# Substitutions in a minibinder against peptidase M23

Our target is peptidase M23 from Actinomycetes.

Target sequence: MPRADQVLTAQEGIKLANACTTKKSDPSWHWMGNYGSVYDVVNVANSRGVGVGGLVTIPNASGGGLIPTFMYY

Starting minibinder: SNLSLSPEELLNMISLGKIANQYVKKKDPKEAKKISKKFRKLRKLIESGKVKTDKDIKKVIDKLLKLLAKIKKVMKNDAQIVKYVKVMEEILNQ

In silico complex, binder last:
Amino acid sequence: MPRADQVLTAQEGIKLANACTTKKSDPSWHWMGNYGSVYDVVNVANSRGVGVGGLVTIPNASGGGLIPTFMYY
Amino acid sequence: SNLSLSPEELLNMISLGKIANQYVKKKDPKEAKKISKKFRKLRKLIESGKVKTDKDIKKVIDKLLKLLAKIKKVMKNDAQIVKYVKVMEEILNQ
């Protein structure tokens, strides 16, 4: 699990998501770190087939603060 | 599945709880200060190396869940913060 303050690129997030060997029939919530843009979050989610119902972010300050992200996969 | 979180993972969950507590601070700064002090005590307990057994880990998890419940109570009208806290609770209860 990344550190709570860890910032990941989309490529680092994709590597993290794809390193999980958990079967699709037994998904769970994962801490995915912080991302600099919604684009990065979406790219990571798509790499593992995570839909909008499997994404939880915390509200961020307007103007482009970091995006803390949980994913369900 | 095995629900045993490592001490490092528990420190991480504390830090994520402190992020949610920043929103409590905007709404009820006195309650946020109390919660922050309790997070610091749990962090120090783990960092001291005294959290080793599954029983120790379960005690820390139970204390974390109580603090998260306090955050949810203050933030009950903020659906996104409530969902964030609920996800943390699911991870802690896995």
């Amino acid at each position: 699990m990344p550190r709570a303050d860890q910032v990941l690129t989309a490529q680092e997030g994709i590597k993290l998501a794809n390193a999980c060997t958990t079967k699709k029939s037994d998904p769970s919530w994962h801490w995915m770190g912080n991302y600099g843009s919604v684009y990065d979050v979406v790219n990571v989610a798509n790499s593992r087939g995570v839909g909008v119902g499997g994404l939880v972010t915390i509200p961020n300050a307007s103007g482009g603060g970091l995006i803390p992200t949980f994913m369900y996969y | 599945s095995n629900l045993s979180l490592s001490p490092e993972e528990l420190l991480n969950m504390i830090s994520l709880g402190k992020i949610a507590n920043q929103y409590v601070k905007k709404k009820d700064p006195k309650e946020a200060k109390k919660i922050s002090k309790k997070f610091r005590k749990l962090r120090k307990l783990i960092e001291s190396g005294k959290v080793k057994t599954d029983k120790d880990i379960k005690k820390v998890i139970d204390k974390l869940l109580k603090l998260l419940a306090k955050i949810k109570k203050v933030m009950k009208n903020d659906a996104q913060i409530v969902k964030y806290v609920k996800v943390m609770e699911e991870i802690l209860n896995q």

Every structure here is a computer model, and every effect on binding is predicted from those models rather than measured.

## N12T + V87L + E90N

Let's begin with binder N12, on helix 1, which touches target M1, R3 and A4 and hydrogen-bonds to the backbone of P2 and A4. On helix 4, V87 sits against target W29, V56 and F70, while E90 hydrogen-bonds to W29.

This mutant is predicted to be deleterious, so the starting design remains our parent sequence. It finds no reliable placement on the target, and we cannot tell which substitution is responsible.

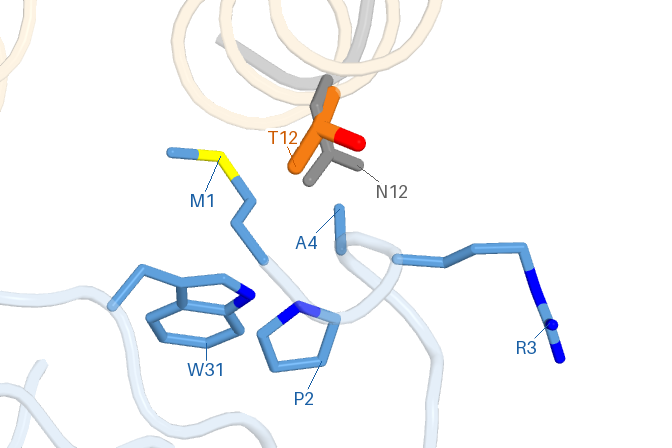
N12T near target M1, P2, R3, A4 and W31, with the old side chain gray, the new one orange and the target blue. The close-ups each come from a single predicted structure, whose polar contacts are dashed; only those that persist from model to model count as bonds in the text.

## N12V

Now we change only N12, with its hydrogen bonds to the target backbone, to valine.

The substitution is predicted to be beneficial, and it enters the parent sequence. V12 gives up the hydrogen bonds but still touches target M1, R3 and A4. A compact nonpolar side chain probably suits the methionine and alanine there better than an amide does.

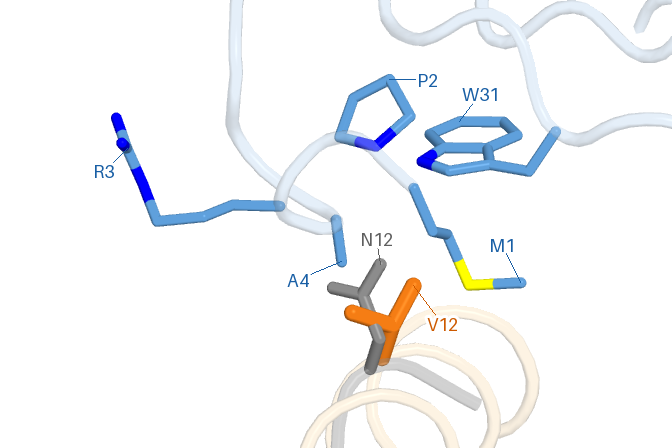
N12V beside target M1, P2, R3, A4 and W31.

## A79P + I81V + E90D

Over on helix 4, A79 has no lasting contact with the target, I81 leans on target I58, and E90 both touches and hydrogen-bonds to target W29.

Together these substitutions are predicted to be beneficial, and we keep all three. P79 stays clear of the target, V81 only grazes I58, and D90 rests against W29 without the hydrogen bond. Binder Y23 also loses a contact with target A61. The contacts don't explain this gain.

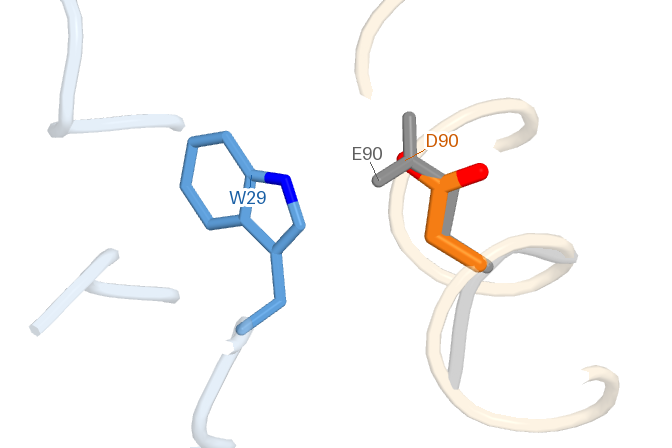
E90D next to target W29.

## Y23F + Y84F

Here two binder tyrosines lose their hydroxyls. Y23, on helix 1, touches target I58 and hydrogen-bonds to the backbone of P59. Y84, on helix 4, lies against target I58 and F70.

The predicted effect is neutral, and the parent sequence stands. F23 loses the hydrogen bond but touches target I58, P59 and A61, while F84 adds V56 and P68. Binder Q80 also reaches P59. Perhaps the broader packing offsets the missing bond.

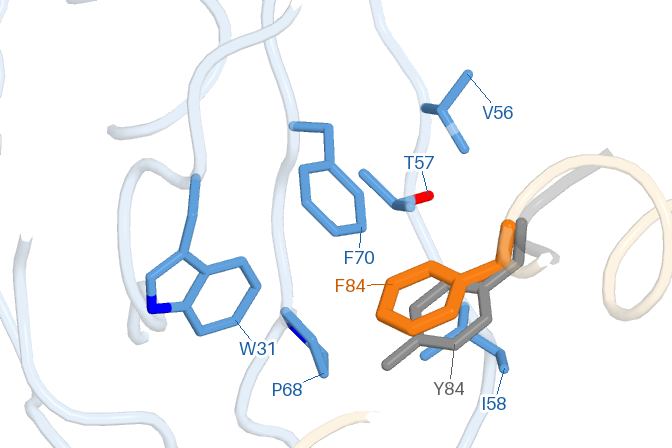
Y84F among target W31, V56, T57, I58, P68 and F70.

## Y23F

What about Y23F alone, at the position that meets target I58 and the P59 backbone?

By itself it is predicted to be deleterious, so we keep the tyrosine. F23 now touches only I58, although binder Q80 again reaches P59. The likely cost is the hydrogen bond, lost this time without the wider ring contacts of the double mutant.

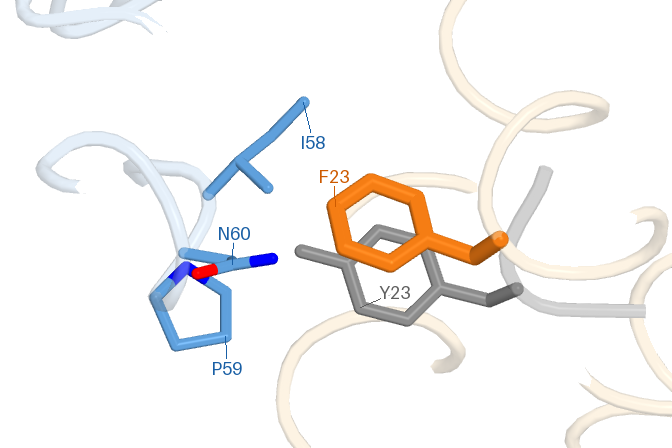
Y23F with target I58, P59 and N60.

## S15T + K83R

Next we enlarge two binder residues. S15, on helix 1, just brushes target A4, and K83, on helix 4, lies along target V56.

The pair is predicted to be deleterious and is set aside. Yet T15 makes fuller contact with A4, and R83 keeps V56 while adding a hydrogen bond to the backbone of target G53. So added contacts need not improve a design, and the source of the penalty is unclear.

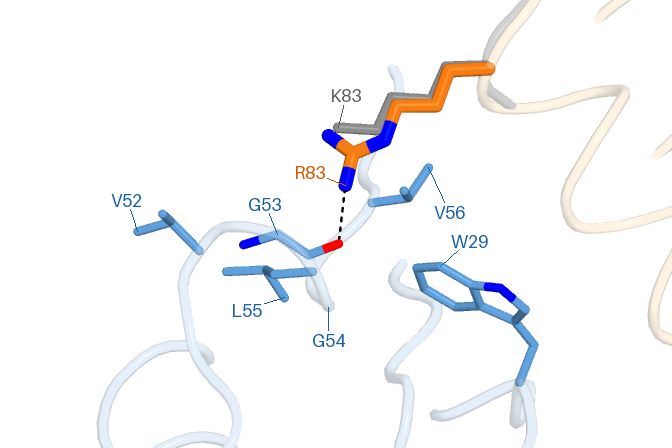
K83R near target W29, G53 and V56.

## K26V + Q80L

This mutant makes two polar positions hydrophobic. K26, on helix 1, has no steady partner on the target, while Q80, on helix 4, hydrogen-bonds to the backbone of target T57.

The change is predicted to be neutral, and we stay with the parent sequence. V26 remains off the interface, and L80 merely skims target I58. The T57 bond may be dispensable, unless K26V compensates for its loss.

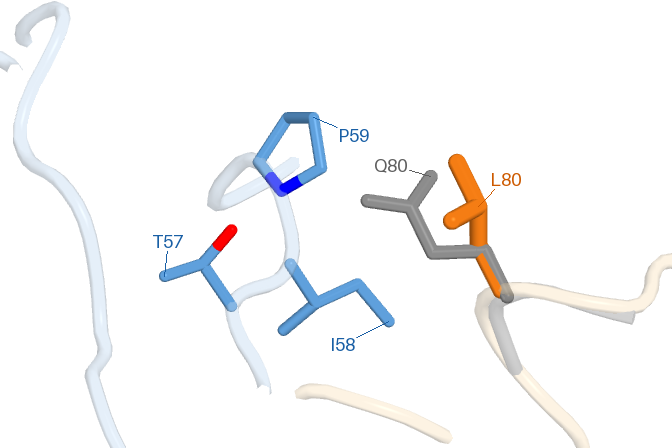
Q80L alongside target T57, I58 and P59.

## Y84F

We return to binder Y84, the ring against target I58 and F70, and remove only its hydroxyl.

This mutant is predicted to be neutral, so Y84 stays. F84 keeps both contacts and again adds target V56 and P68. I read that as a position where the ring matters more than the hydroxyl.

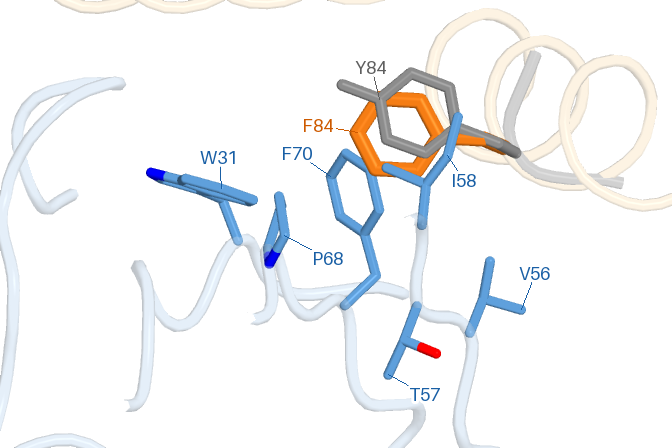
Y84F surrounded by target W31, V56, T57, I58, P68 and F70.

## E9I

Early in helix 1, binder E9 rests against target M1. Suppose we make it an isoleucine.

That is predicted to be strongly deleterious, and we discard it. The model no longer settles on a dependable binding arrangement, so we have no new contacts to read. The acid may matter for its charge, or a branched hydrophobic residue may fit poorly near the start of this helix.

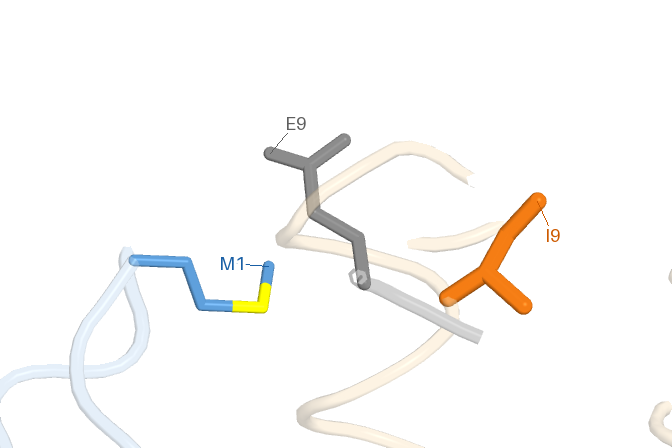
E9I near target M1, with the mutant laid onto the pose of the parent sequence.

## E9F + V12F + Y84L

Now phenylalanines replace E9, which touches target M1, and V12, which touches M1, R3 and A4. Leucine replaces Y84 against target I58 and F70.

The combination is predicted to be strongly deleterious, leaving the parent sequence unchanged. Again the binder cannot be placed with confidence. Losing the acid at position 9 is one suspect, given E9I, but crowding at 12 or removing the ring at 84 could also contribute.

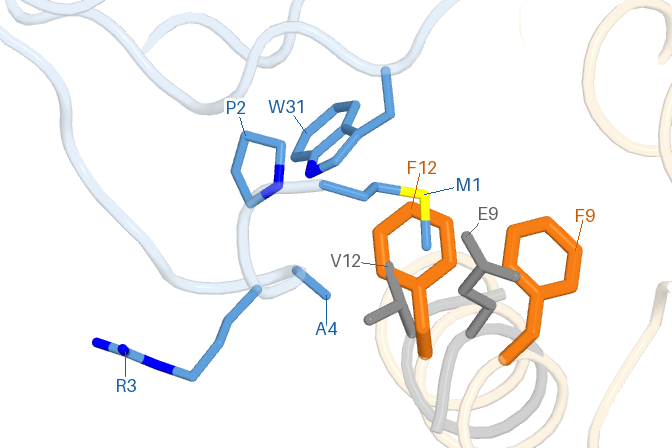
V12F and E9F with target M1, P2, R3, A4 and W31.

## I19W + D54E + I91L

These substitutions span three binder helices. I19, on helix 1, touches target N60; D54, on helix 3, has no regular target contact; and I91, on helix 4, meets target W29 and F70.

We get a mutant predicted to be strongly deleterious, and keep none of it. W19 touches target P68 instead of N60, E54 stays out of contact, and L91 holds F70 but loses W29. New contacts elsewhere, including a hydrogen bond from binder Q94 to the W29 backbone, don't rescue it. Bulk at 19 or the altered shape at 91 could be to blame.

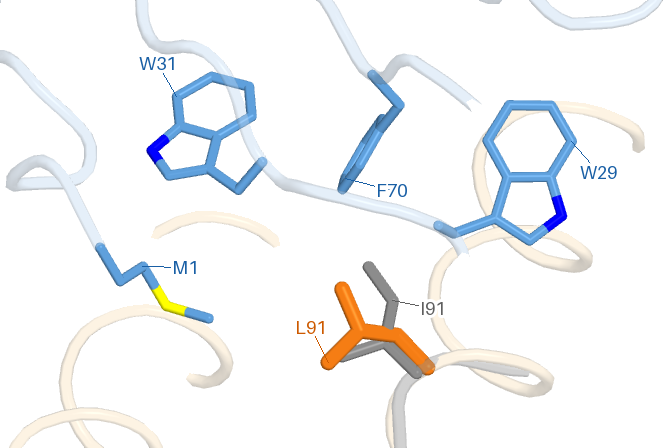
I91L among target M1, W29, W31 and F70.

## E9D + K58L

Here we shorten binder E9, beside target M1, to aspartate. We also put leucine in place of K58, a helix 3 residue with no stable target contact.

The result is predicted to be beneficial, and both substitutions join the parent sequence. D9 still touches M1, and L58 stays off the interface. That fits a preference for an acid at position 9, although the gain could equally come from L58 acting within the binder.

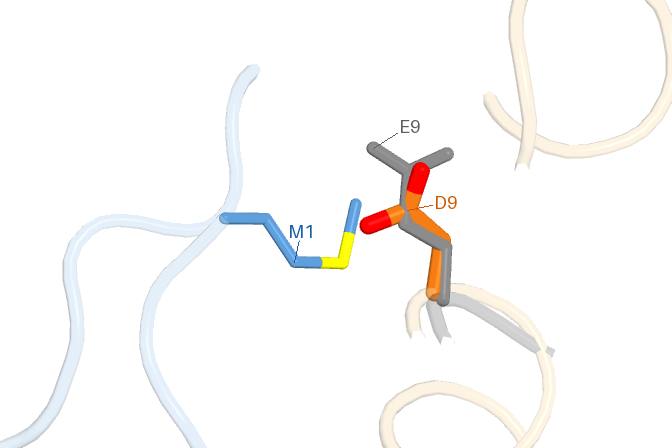
E9D beside target M1.

## M75Y + D90E

Binder M75, on helix 3, makes no consistent target contact and becomes tyrosine. D90, against target W29, goes back to glutamate.

This pairing is predicted to be deleterious, so we drop it. Y75 stays out of contact, E90 recovers its hydrogen bond to W29, and binder Q80 picks up target P59. Both comparisons of these two acids favor the design with aspartate, which hints that the bond adds little, though neither isolates position 90.

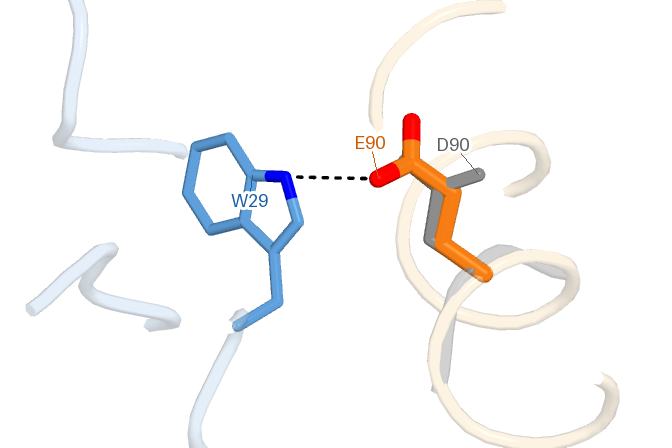
D90E next to target W29.

## Q80I + M88R

On helix 4, Q80 hydrogen-bonds to the target T57 backbone and M88 sits against target F70. We make the first hydrophobic and the second charged.

The predicted effect is strongly deleterious, and the parent sequence holds. I80 has no lasting contact, R88 still touches F70, and the whole binder shifts, with V12 losing target A4 and I19 losing target N60. Since the earlier Q80L mutant tolerates losing the T57 bond, I suspect the charge beside hydrophobic F70.

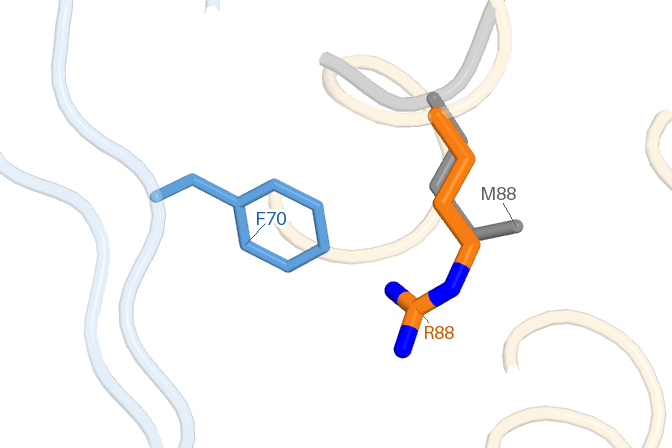
M88R against target F70.

## D9F + L16I

Back on helix 1, D9 touches target M1, and L16 nestles among target A4, W31 and F70. They become phenylalanine and isoleucine.

This mutant is predicted to be strongly deleterious and is not carried forward. Its placement is too uncertain to give us contacts. Every mutant with a hydrophobic residue at position 9 fares badly, though isoleucine's branching close to the backbone might also spoil the fit at 16.

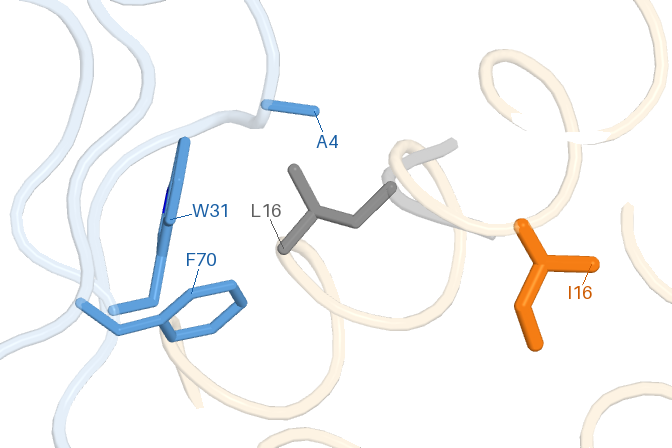
L16I near target A4, W31 and F70, with the mutant laid onto the pose of the parent sequence.

## S15E + M88I

Now glutamate replaces binder S15, which lightly touches target A4, and isoleucine replaces M88, against target F70.

These substitutions are predicted to be beneficial, and we adopt both. E15 lies more fully against A4, and I88 keeps F70. Isoleucine may offer that ring a less flexible nonpolar partner, and glutamate favors a helix more than serine does, but we cannot divide the credit.

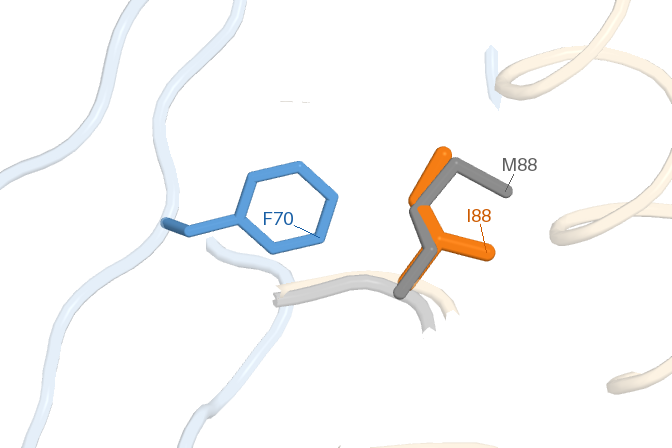
M88I beside target F70.

## The resulting design

Our best design carries E9D + N12V + S15E + K58L + A79P + I81V + M88I + E90D. It is predicted to bind far better than the starting design, and its interface is modelled with confidence.

Final sequence: SNLSLSPEDLLVMIELGKIANQYVKKKDPKEAKKISKKFRKLRKLIESGKVKTDKDILKVIDKLLKLLAKIKKVMKNDPQVVKYVKVIEDILNQ

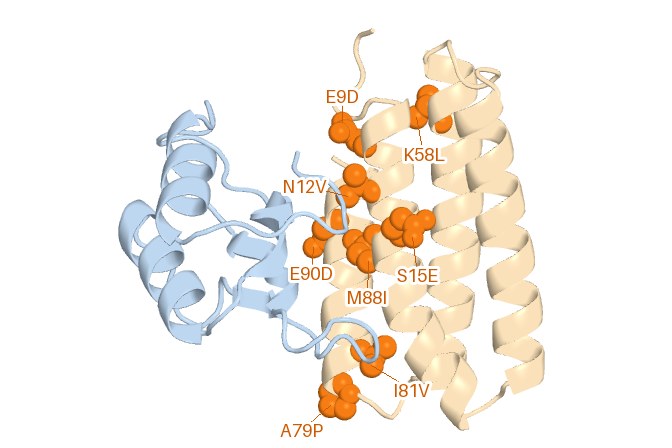
The final complex, with the target pale blue, the binder pale orange and the side chains that differ from the start as orange spheres.

## What this target wants from a binder

The predictions favor a largely nonpolar face built from binder helices 1 and 4. At its center, L16, Y84, V87, I88 and I91 surround target F70 and extend to W29, W31, V56 and I58. Aliphatic side chains suit this patch, with either tyrosine or phenylalanine at 84.

Around that center, the predictions favor a small hydrophobic valine at 12, against target M1 and A4, and a tyrosine at 23 that can hydrogen-bond to the target P59 backbone. The best design also has aspartates at 9 and 90 and glutamate at 15, although each arrives alongside other substitutions. Its I19 and K83 touch target N60 and V56, while Q22 and Q80 hydrogen-bond to target S62 and T57, respectively.

The clearest things to avoid are a hydrophobic residue at binder position 9 and removal of the Y23 hydroxyl on its own. Combined mutants also caution against arginine at 88, large aromatics at 12 or 19, and swapping leucine and isoleucine at 16 or 91. Overall, the predictions seem to favor well-fitting side chains over simply adding contacts or hydrogen bonds.